How does a small binder grip a surface where greasy side chains lie among charged ones and backbone groups that need hydrogen-bond partners? That is the problem posed by this target, a bacterial cupin type-2 domain-containing protein.

Target sequence: MSTDDKAALPRRVITGISDGRSVFVSDGPAPNAHLHASIPGFMTSVCWATQPRPELPVDGLEPALPGIRITPSVGETRLMVVRFPPDSVMADPSFDPAAADAEQRMHLPGLAELFERENPGMHTTDSIDYDIVLDGEIWLELDDGAEVHLKQGDVAIQCGTRHAWRNKGTSPATMAFVLIGAARS

Starting 70-residue minibinder: MFKSKEEAIAYMRALAAEAKELAETGDEPIRYARLYQYVQKLLANSDNYTFDELEGALFIYLRFFYGFMR

Backbone model:
Amino acid sequence: MSTDDKAALPRRVITGISDGRSVFVSDGPAPNAHLHASIPGFMTSVCWATQPRPELPVDGLEPALPGIRITPSVGETRLMVVRFPPDSVMADPSFDPAAADAEQRMHLPGLAELFERENPGMHTTDSIDYDIVLDGEIWLELDDGAEVHLKQGDVAIQCGTRHAWRNKGTSPATMAFVLIGAARS
Amino acid sequence: MFKSKEEAIAYMRALAAEAKELAETGDEPIRYARLYQYVQKLLANSDNYTFDELEGALFIYLRFFYGFMR
Repeated sequence: MSTDDKAALPRRVITGISDGRSVFVSDGPAPNAHLHASIPGFMTSVCWATQPRPELPVDGLEPALPGIRITPSVGETRLMVVRFPPDSVMADPSFDPAAADAEQRMHLPGLAELFERENPGMHTTDSIDYDIVLDGEIWLELDDGAEVHLKQGDVAIQCGTRHAWRNKGTSPATMAFVLIGAARS
Repeated sequence: MFKSKEEAIAYMRALAAEAKELAETGDEPIRYARLYQYVQKLLANSDNYTFDELEGALFIYLRFFYGFMR
């Protein structure tokens, strides 16, 4: 991984306790952070995850290893940082959807299971998500073409509804997501 | 999910026609032109696919056409 590739990954700093004193225990990219080859500019990183009843002190085990399921179970959380390239990347003649699907099944397990073959292109996670635009701009689309344009500093609360993220601009957008697994009635 | 290959082909022909119209008249001409091209490629080669292969290829593309991280 080149120096430029490492700079493109989110920095994660973790604190802990050693001999009763607060310390830094990690500083660098999360181990699952990935620059997607099939969609140039697409970057995903699960920065942290918690069990339904998290405890302090934490057990020192890395919760966000490669292969972590993206979709949280009830009460679990996921903290993700995602960089979305412009949608035009997927309109490029060289774009290979089969390669992108395979790459995402490997690095984003749990997402592929959400597609319904009768309802292509839209899924609903069983989660309440706190979504924050860190940089750039992005569009959140719901059913029937309902859409909102979000800019840096804007917050969307996803209450388990069908949606899609679109980058209709010409520059990357970076988002933070906190997914909170929720029971659906 | 389609009931048959013939149903999938009929759907794909309708989708291609809509994509062509939106590529000519809509806000995202490049995006819909690529959808048109992809669907026409599947249609042109449909004899080389089983039903499951054809349906799968279409749905994988549509997953990415509709956006990120659904």

Every structure and change in binding described here is computed, and none is measured. Each variant is built on and compared with the baseline, the best design so far. Replacements are always in the binder, and the residues they contact belong to the target.

Q: Arg63, in the binder's third helix, forms a salt bridge with Asp101, hydrogen-bonds to Gln104 and touches Phe115, with like-charged Arg105 nearby. What does p.Arg63Asn do?

A: Predicted binding is reduced, and no reliable pose emerges. In this background, the long reach of arginine may help hold the helix in place.

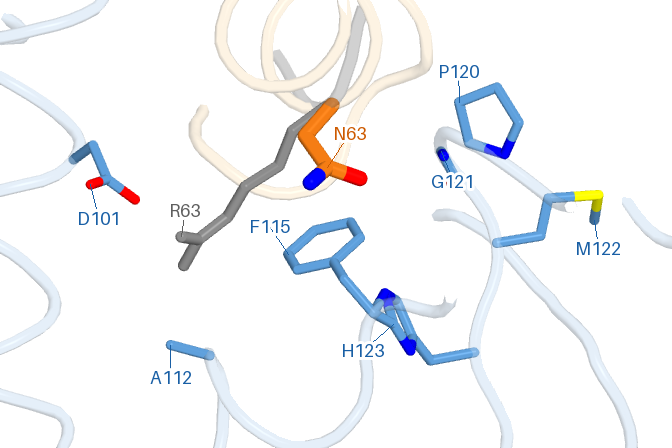
The p.Arg63Asn replacement is overlaid on the earlier pose, with the old side chain gray, the new one orange, and target residues including Asp101 and Phe115 blue. Dashes in these pictures mark polar contacts in a single prediction; the text goes by what most predictions agree on, which may be fewer bonds.

Q: Phe64 nestles among Ile39, Met90, Phe95 and their neighbors, while terminal Arg70 hydrogen-bonds to the Gly121 backbone. How does p.Phe64Leu with p.Arg70Gln fare?

A: It ranks worse and cannot be placed with confidence. Leucine may underfill the phenylalanine's space, but the two effects are not separated.

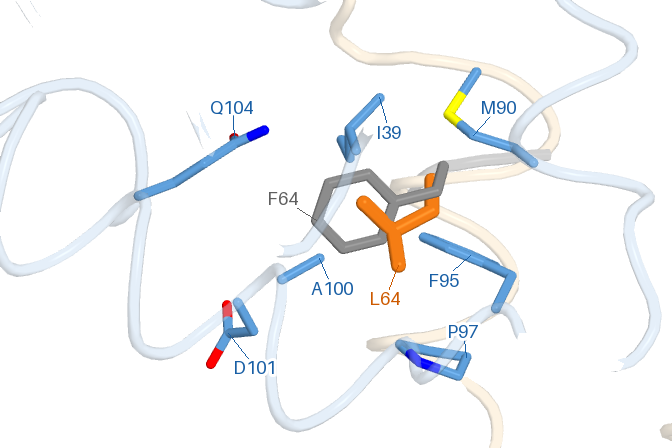
The p.Phe64Leu replacement appears on the earlier pose among target Ile39, Met90 and Phe95.

Q: In the third helix, Asp52 grazes Arg117, and Tyr66 rests against Pro120 and Gly121. What follows from p.Asp52Gln with p.Tyr66Phe?

A: The predicted effect is negative. Without a dependable pose, it is unclear whether the lost charge or the lost hydroxyl matters.

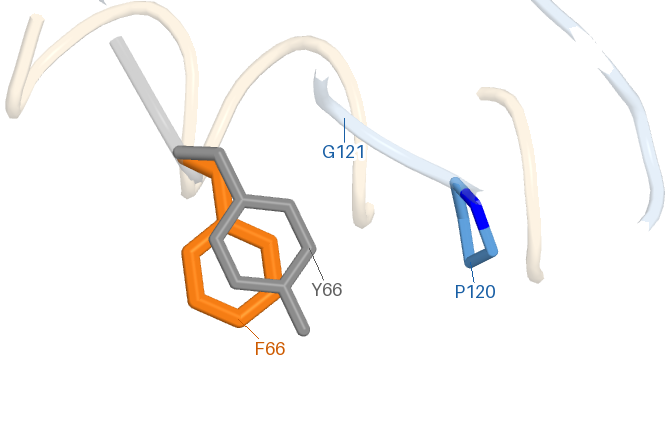
Target Pro120 and Gly121 are drawn with p.Tyr66Phe on the earlier pose.

Q: Gln37, in the second helix, makes no lasting contact with the target. Does p.Gln37Arg matter?

A: It is expected to hurt. The binder's placement becomes uncertain, and the contacts offer no explanation.

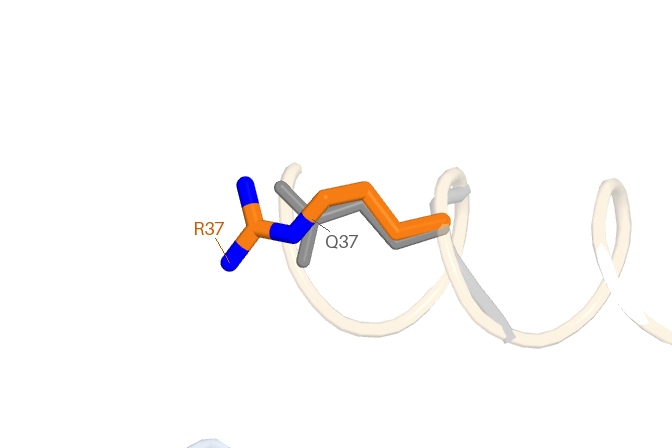
The p.Gln37Arg replacement is shown on the earlier pose, with no target residue near enough to draw.

Q: Third-helix Phe59 lies against Arg117 and Pro120, and Tyr66 against Pro120 and Gly121. What if p.Phe59Asp and p.Tyr66Glu make both acidic?

A: Predicted binding is about unchanged, and the baseline stays. The binder sits differently, with Asp59 hydrogen-bonded to Ser26 and Glu66 lacking a regular partner, so the tie says little about the rings in their original setting.

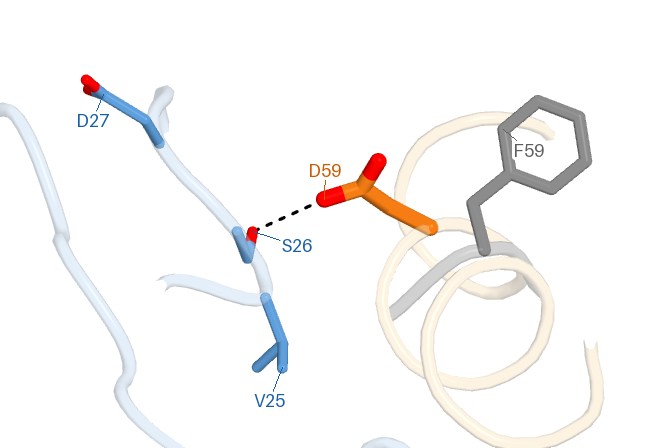
The p.Phe59Asp replacement appears beside target Val25, Ser26 and Asp27, with the old binder overlaid on the new pose.

Q: Second-helix Arg34 touches Ala91 and Pro93. Phe68, in the binder's tail, meets Ile39, Phe42, Phe84 and Met90 and pairs its backbone with Trp165. What about p.Arg34Glu with p.Phe68Ile?

A: The variant scores below the baseline, with no trustworthy pose. Branched isoleucine may fit these aromatic surroundings poorly, although the charge reversal could also be responsible.

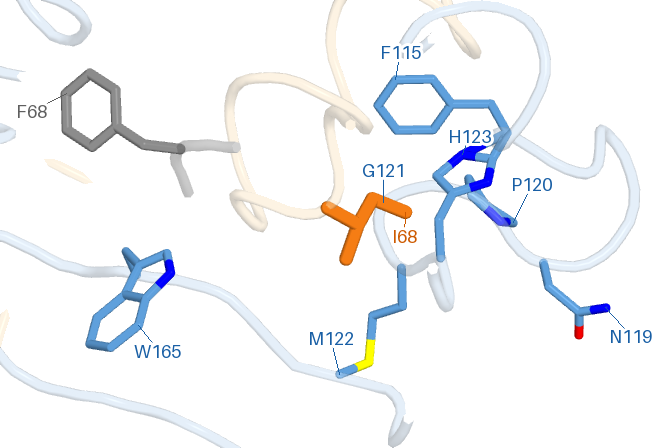
The p.Phe68Ile replacement is laid onto the earlier pose, with target Phe115, His123 and Trp165.

Q: Besides its hydrogen bond to Gly121, Arg70 lies along Met122, His163 and Ala164. What does p.Arg70Ile do alone?

A: Predicted binding is greatly improved, and this becomes the baseline. Ile70 settles against Val82, Phe84 and Phe177, with backbone hydrogen bonds to His123, His163 and Trp165. These nonpolar strand residues probably welcome a compact hydrocarbon where a charge would be costly to bury. Elsewhere, binder Phe59, Ile60 and Met69 gain contacts with target Phe115, Ala98 and Leu114, respectively.

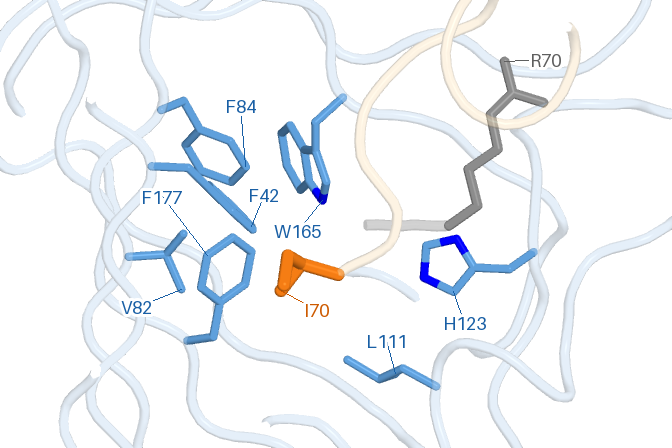
Target Val82, Phe84 and Phe177 surround p.Arg70Ile, with the old binder overlaid on the new pose.

Q: Arg34 now also hydrogen-bonds to the Ala91 backbone, and Tyr66 still meets Pro120 and Gly121. How does p.Arg34Phe with p.Tyr66Trp compare?

A: It ranks worse. Phe34 adds contact with Asp92 but loses the hydrogen bond, and Trp66 loses Pro120. The binder's Phe59 and Met69 also let go of Phe115 and Leu114, suggesting a disturbed fit.

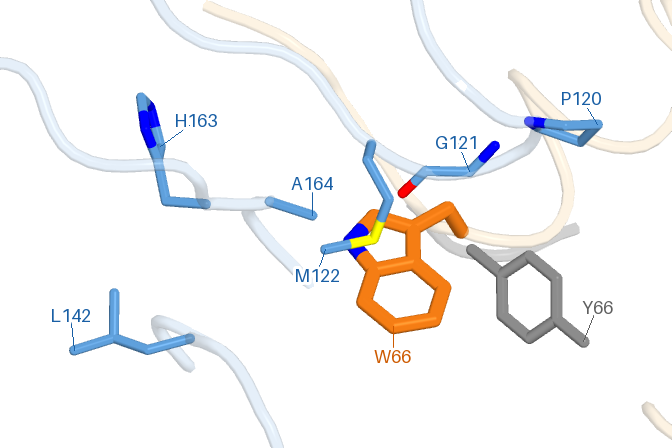
The p.Tyr66Trp replacement is shown near target Pro120, Gly121 and Met122.

Q: Third-helix Ile60 touches Pro97, Ala98 and Asp101. What happens when p.Ile60Trp accompanies p.Tyr66Arg, which removes the ring beside Pro120 and Gly121?

A: Predicted binding is sharply reduced, and no convincing pose remains. Tryptophan may be too bulky here, though the arginine could contribute.

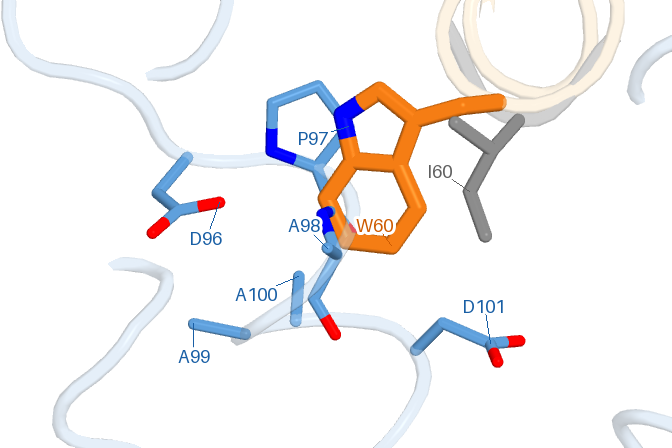
The p.Ile60Trp replacement sits on the earlier pose beside target Pro97, Ala98 and Asp101.

Q: Against the same Pro97, Ala98 and Asp101, what does p.Ile60Val do?

A: It ranks about level and is not kept. Valine loses Ala98 but retains the other two, so a smaller branched side chain seems sufficient.

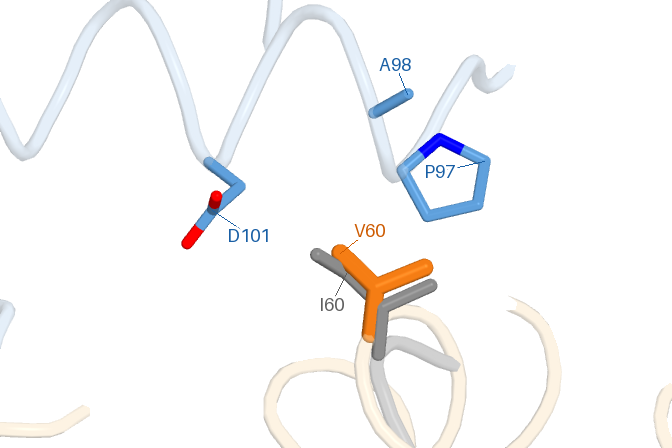
Target Pro97, Ala98 and Asp101 are drawn around p.Ile60Val.

Q: Arg34 contacts Ala91 and Pro93, while Phe68 now sits among Phe42, Phe84, Pro85, Met90 and Trp165. What comes of p.Arg34Pro with p.Phe68Tyr?

A: The pair is expected to hurt. Tyr68 keeps those neighbors and adds a hydrogen bond to the Pro85 backbone, while Pro34 touches only Ala91. Proline may strain its helix, or burying the hydroxyl may cost more than the bond repays.

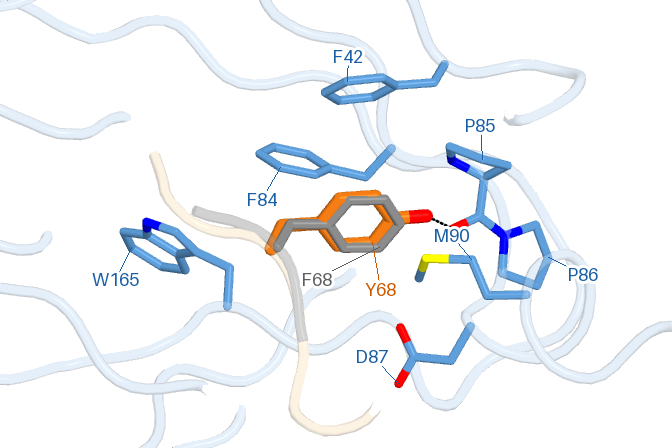
The p.Phe68Tyr replacement appears among target Phe42, Phe84, Pro85 and Trp165.

Q: Third-helix Gly56 has no consistent partner, and Arg63 engages Asp101, Gln104, Ala112 and Phe115, close to Arg105. How does p.Gly56Asp with p.Arg63Asn fare?

A: The predicted effect is positive, and both enter the baseline. Asp56 forms a salt bridge with Arg117, while Asn63 keeps Phe115 and hydrogen-bonds to the Gly121 backbone. These bonds, and less repulsion from Arg105, may outweigh the lost arginine contacts and a few losses elsewhere. Asn63 alone ranks worse in the starting design, so its value apparently depends on binder Asp56, Ile70 or both.

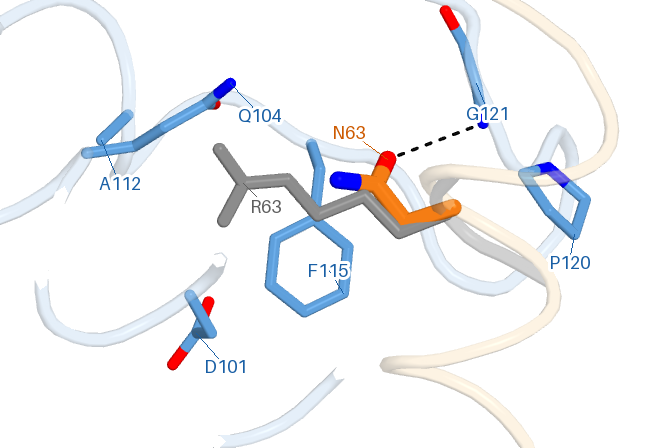
The p.Arg63Asn replacement is shown with target Asp101, Gln104, Phe115 and Gly121.

Q: Met1, at the binder's amino terminus, only brushes Arg117 and Glu118. What does p.Met1Gln change?

A: Predicted binding is essentially unchanged, so methionine stays. Gln1 just grazes Glu118, consistent with a peripheral position.

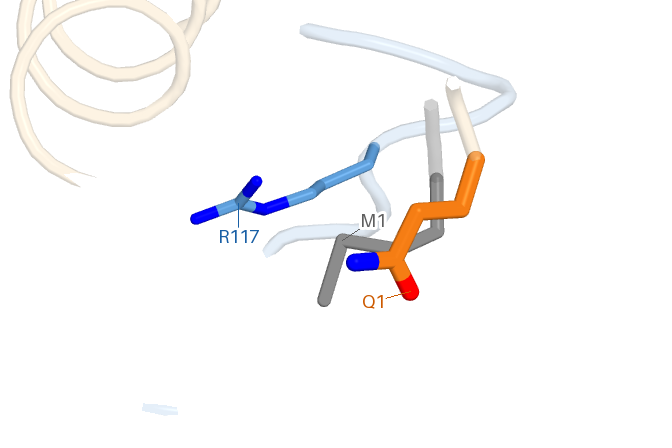
Target Arg117 is drawn beside p.Met1Gln.

Q: Ile60 now rests on Pro97 and Asp101. How does p.Ile60His compare?

A: It scores below the baseline. His60 adds Ala98 and binder Met69 gains Leu111, but binder Phe64 loses Pro97. A polar ring probably suits this spot less than a branched hydrocarbon does.

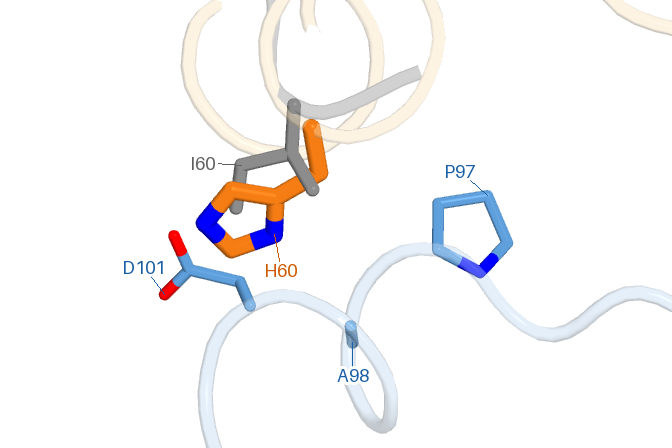
The p.Ile60His replacement faces target Pro97, Ala98 and Asp101.

Q: Arg34 touches Ala91 and hydrogen-bonds to the Pro93 backbone, and third-helix Tyr61 meets Phe95 and Pro97. What about p.Arg34Gly with p.Tyr61Phe?

A: This variant ranks better and becomes the baseline. Gly34 scarcely reaches Ala91, and Phe61 keeps both partners. Binder Phe59 loses Pro120, and Phe64 loses Met90 and Pro97, so contacts do not explain the gain. Shedding a hydroxyl beside nonpolar residues may help, but neither replacement is tested alone.

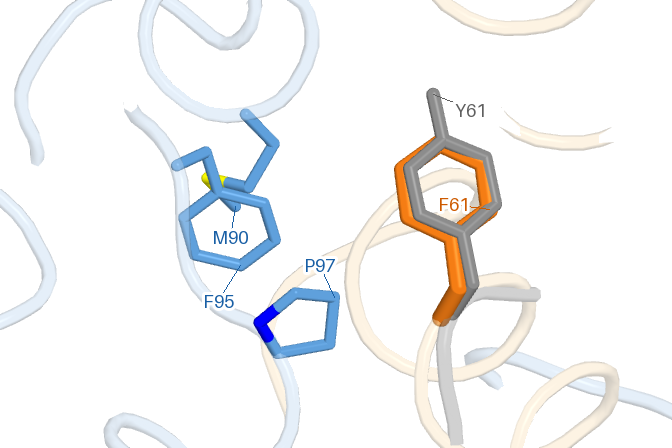
The p.Tyr61Phe replacement appears with target Met90, Phe95 and Pro97.

Q: Glu28, in a binder loop, forms a salt bridge with Arg166 near like-charged Asp87, and Phe59 leans on Phe115 and Arg117. What follows from p.Glu28Ala with p.Phe59Tyr?

A: Predicted binding is reduced. Tyr59 keeps both partners while Ala28 has none, making the lost salt bridge a plausible but unproven cause.

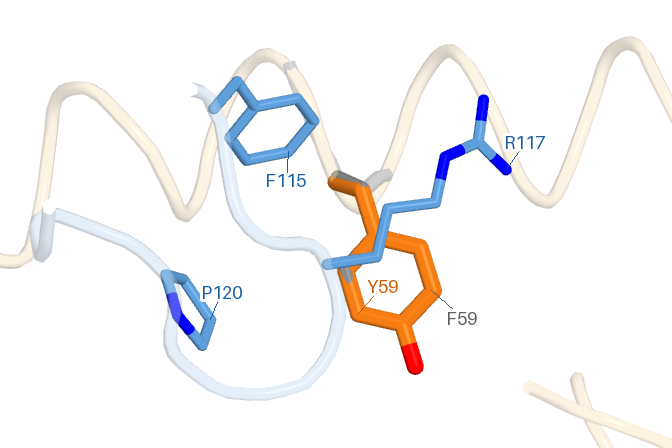
Target Phe115, Arg117 and Pro120 are shown around p.Phe59Tyr.

Q: With Glu28 paired to Arg166 and Ile60 against Pro97 and Asp101, what do p.Glu28Trp and p.Ile60Tyr do?

A: The predicted effect is strongly negative, and the binder has no reliable placement. Removing the salt bridge and crowding position 60 may both contribute.

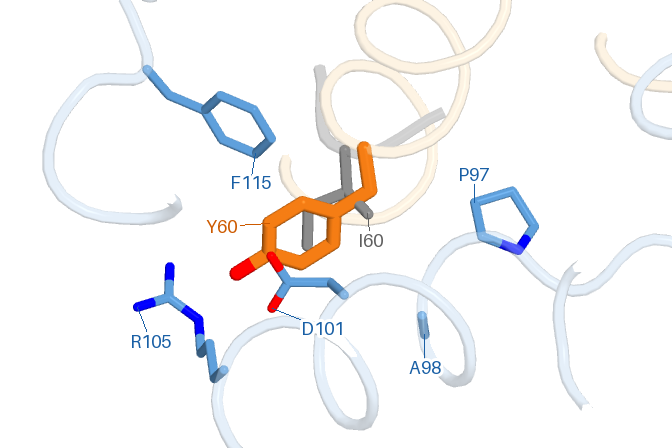
The p.Ile60Tyr replacement is overlaid on the earlier pose near target Pro97, Asp101 and Arg105.

The best design overall carries p.Arg34Gly, p.Gly56Asp, p.Tyr61Phe, p.Arg63Asn and p.Arg70Ile. It ranks far better than the start, and its interface is confidently predicted.

Final sequence: MFKSKEEAIAYMRALAAEAKELAETGDEPIRYAGLYQYVQKLLANSDNYTFDELEDALFIFLNFFYGFMI

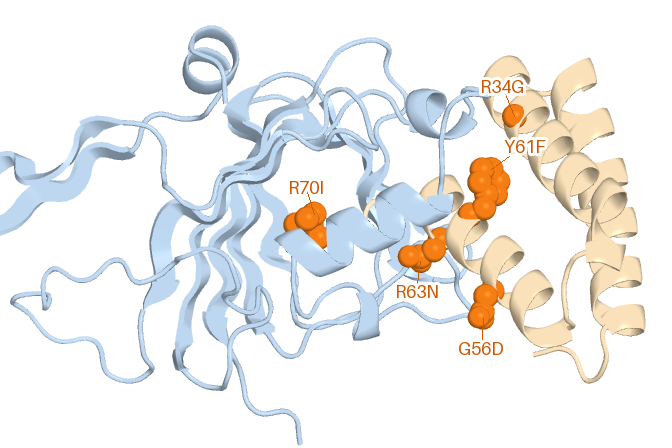
The final complex shows the target in pale blue and the binder in pale orange, with side chains that differ from the start as orange spheres.

Q: What does this target want from a binder?

A: The predictions favor an interface carried by the third helix and tail. The clearest preference is for nonpolar isoleucine over arginine at binder position 70, against target Val82, Phe84 and Phe177, with the tail's backbone hydrogen-bonded to target Trp165. Phenylalanines at 59, 61, 64 and 68, with Tyr66 and Met69, supply further nonpolar contact, though their individual worth is not isolated. Position 60 suits a modest branched side chain, isoleucine or valine.

Around this core, the favored design sets acids at 28 and 56 opposite target Arg166 and Arg117, and accommodates Asn63 alongside its own Asp56 and Ile70. The predictions discourage rings at 60 and arginine at 37. More tentatively, they argue against giving up the acid at 28 or replacing the aromatic residues at 64, 66 and 68.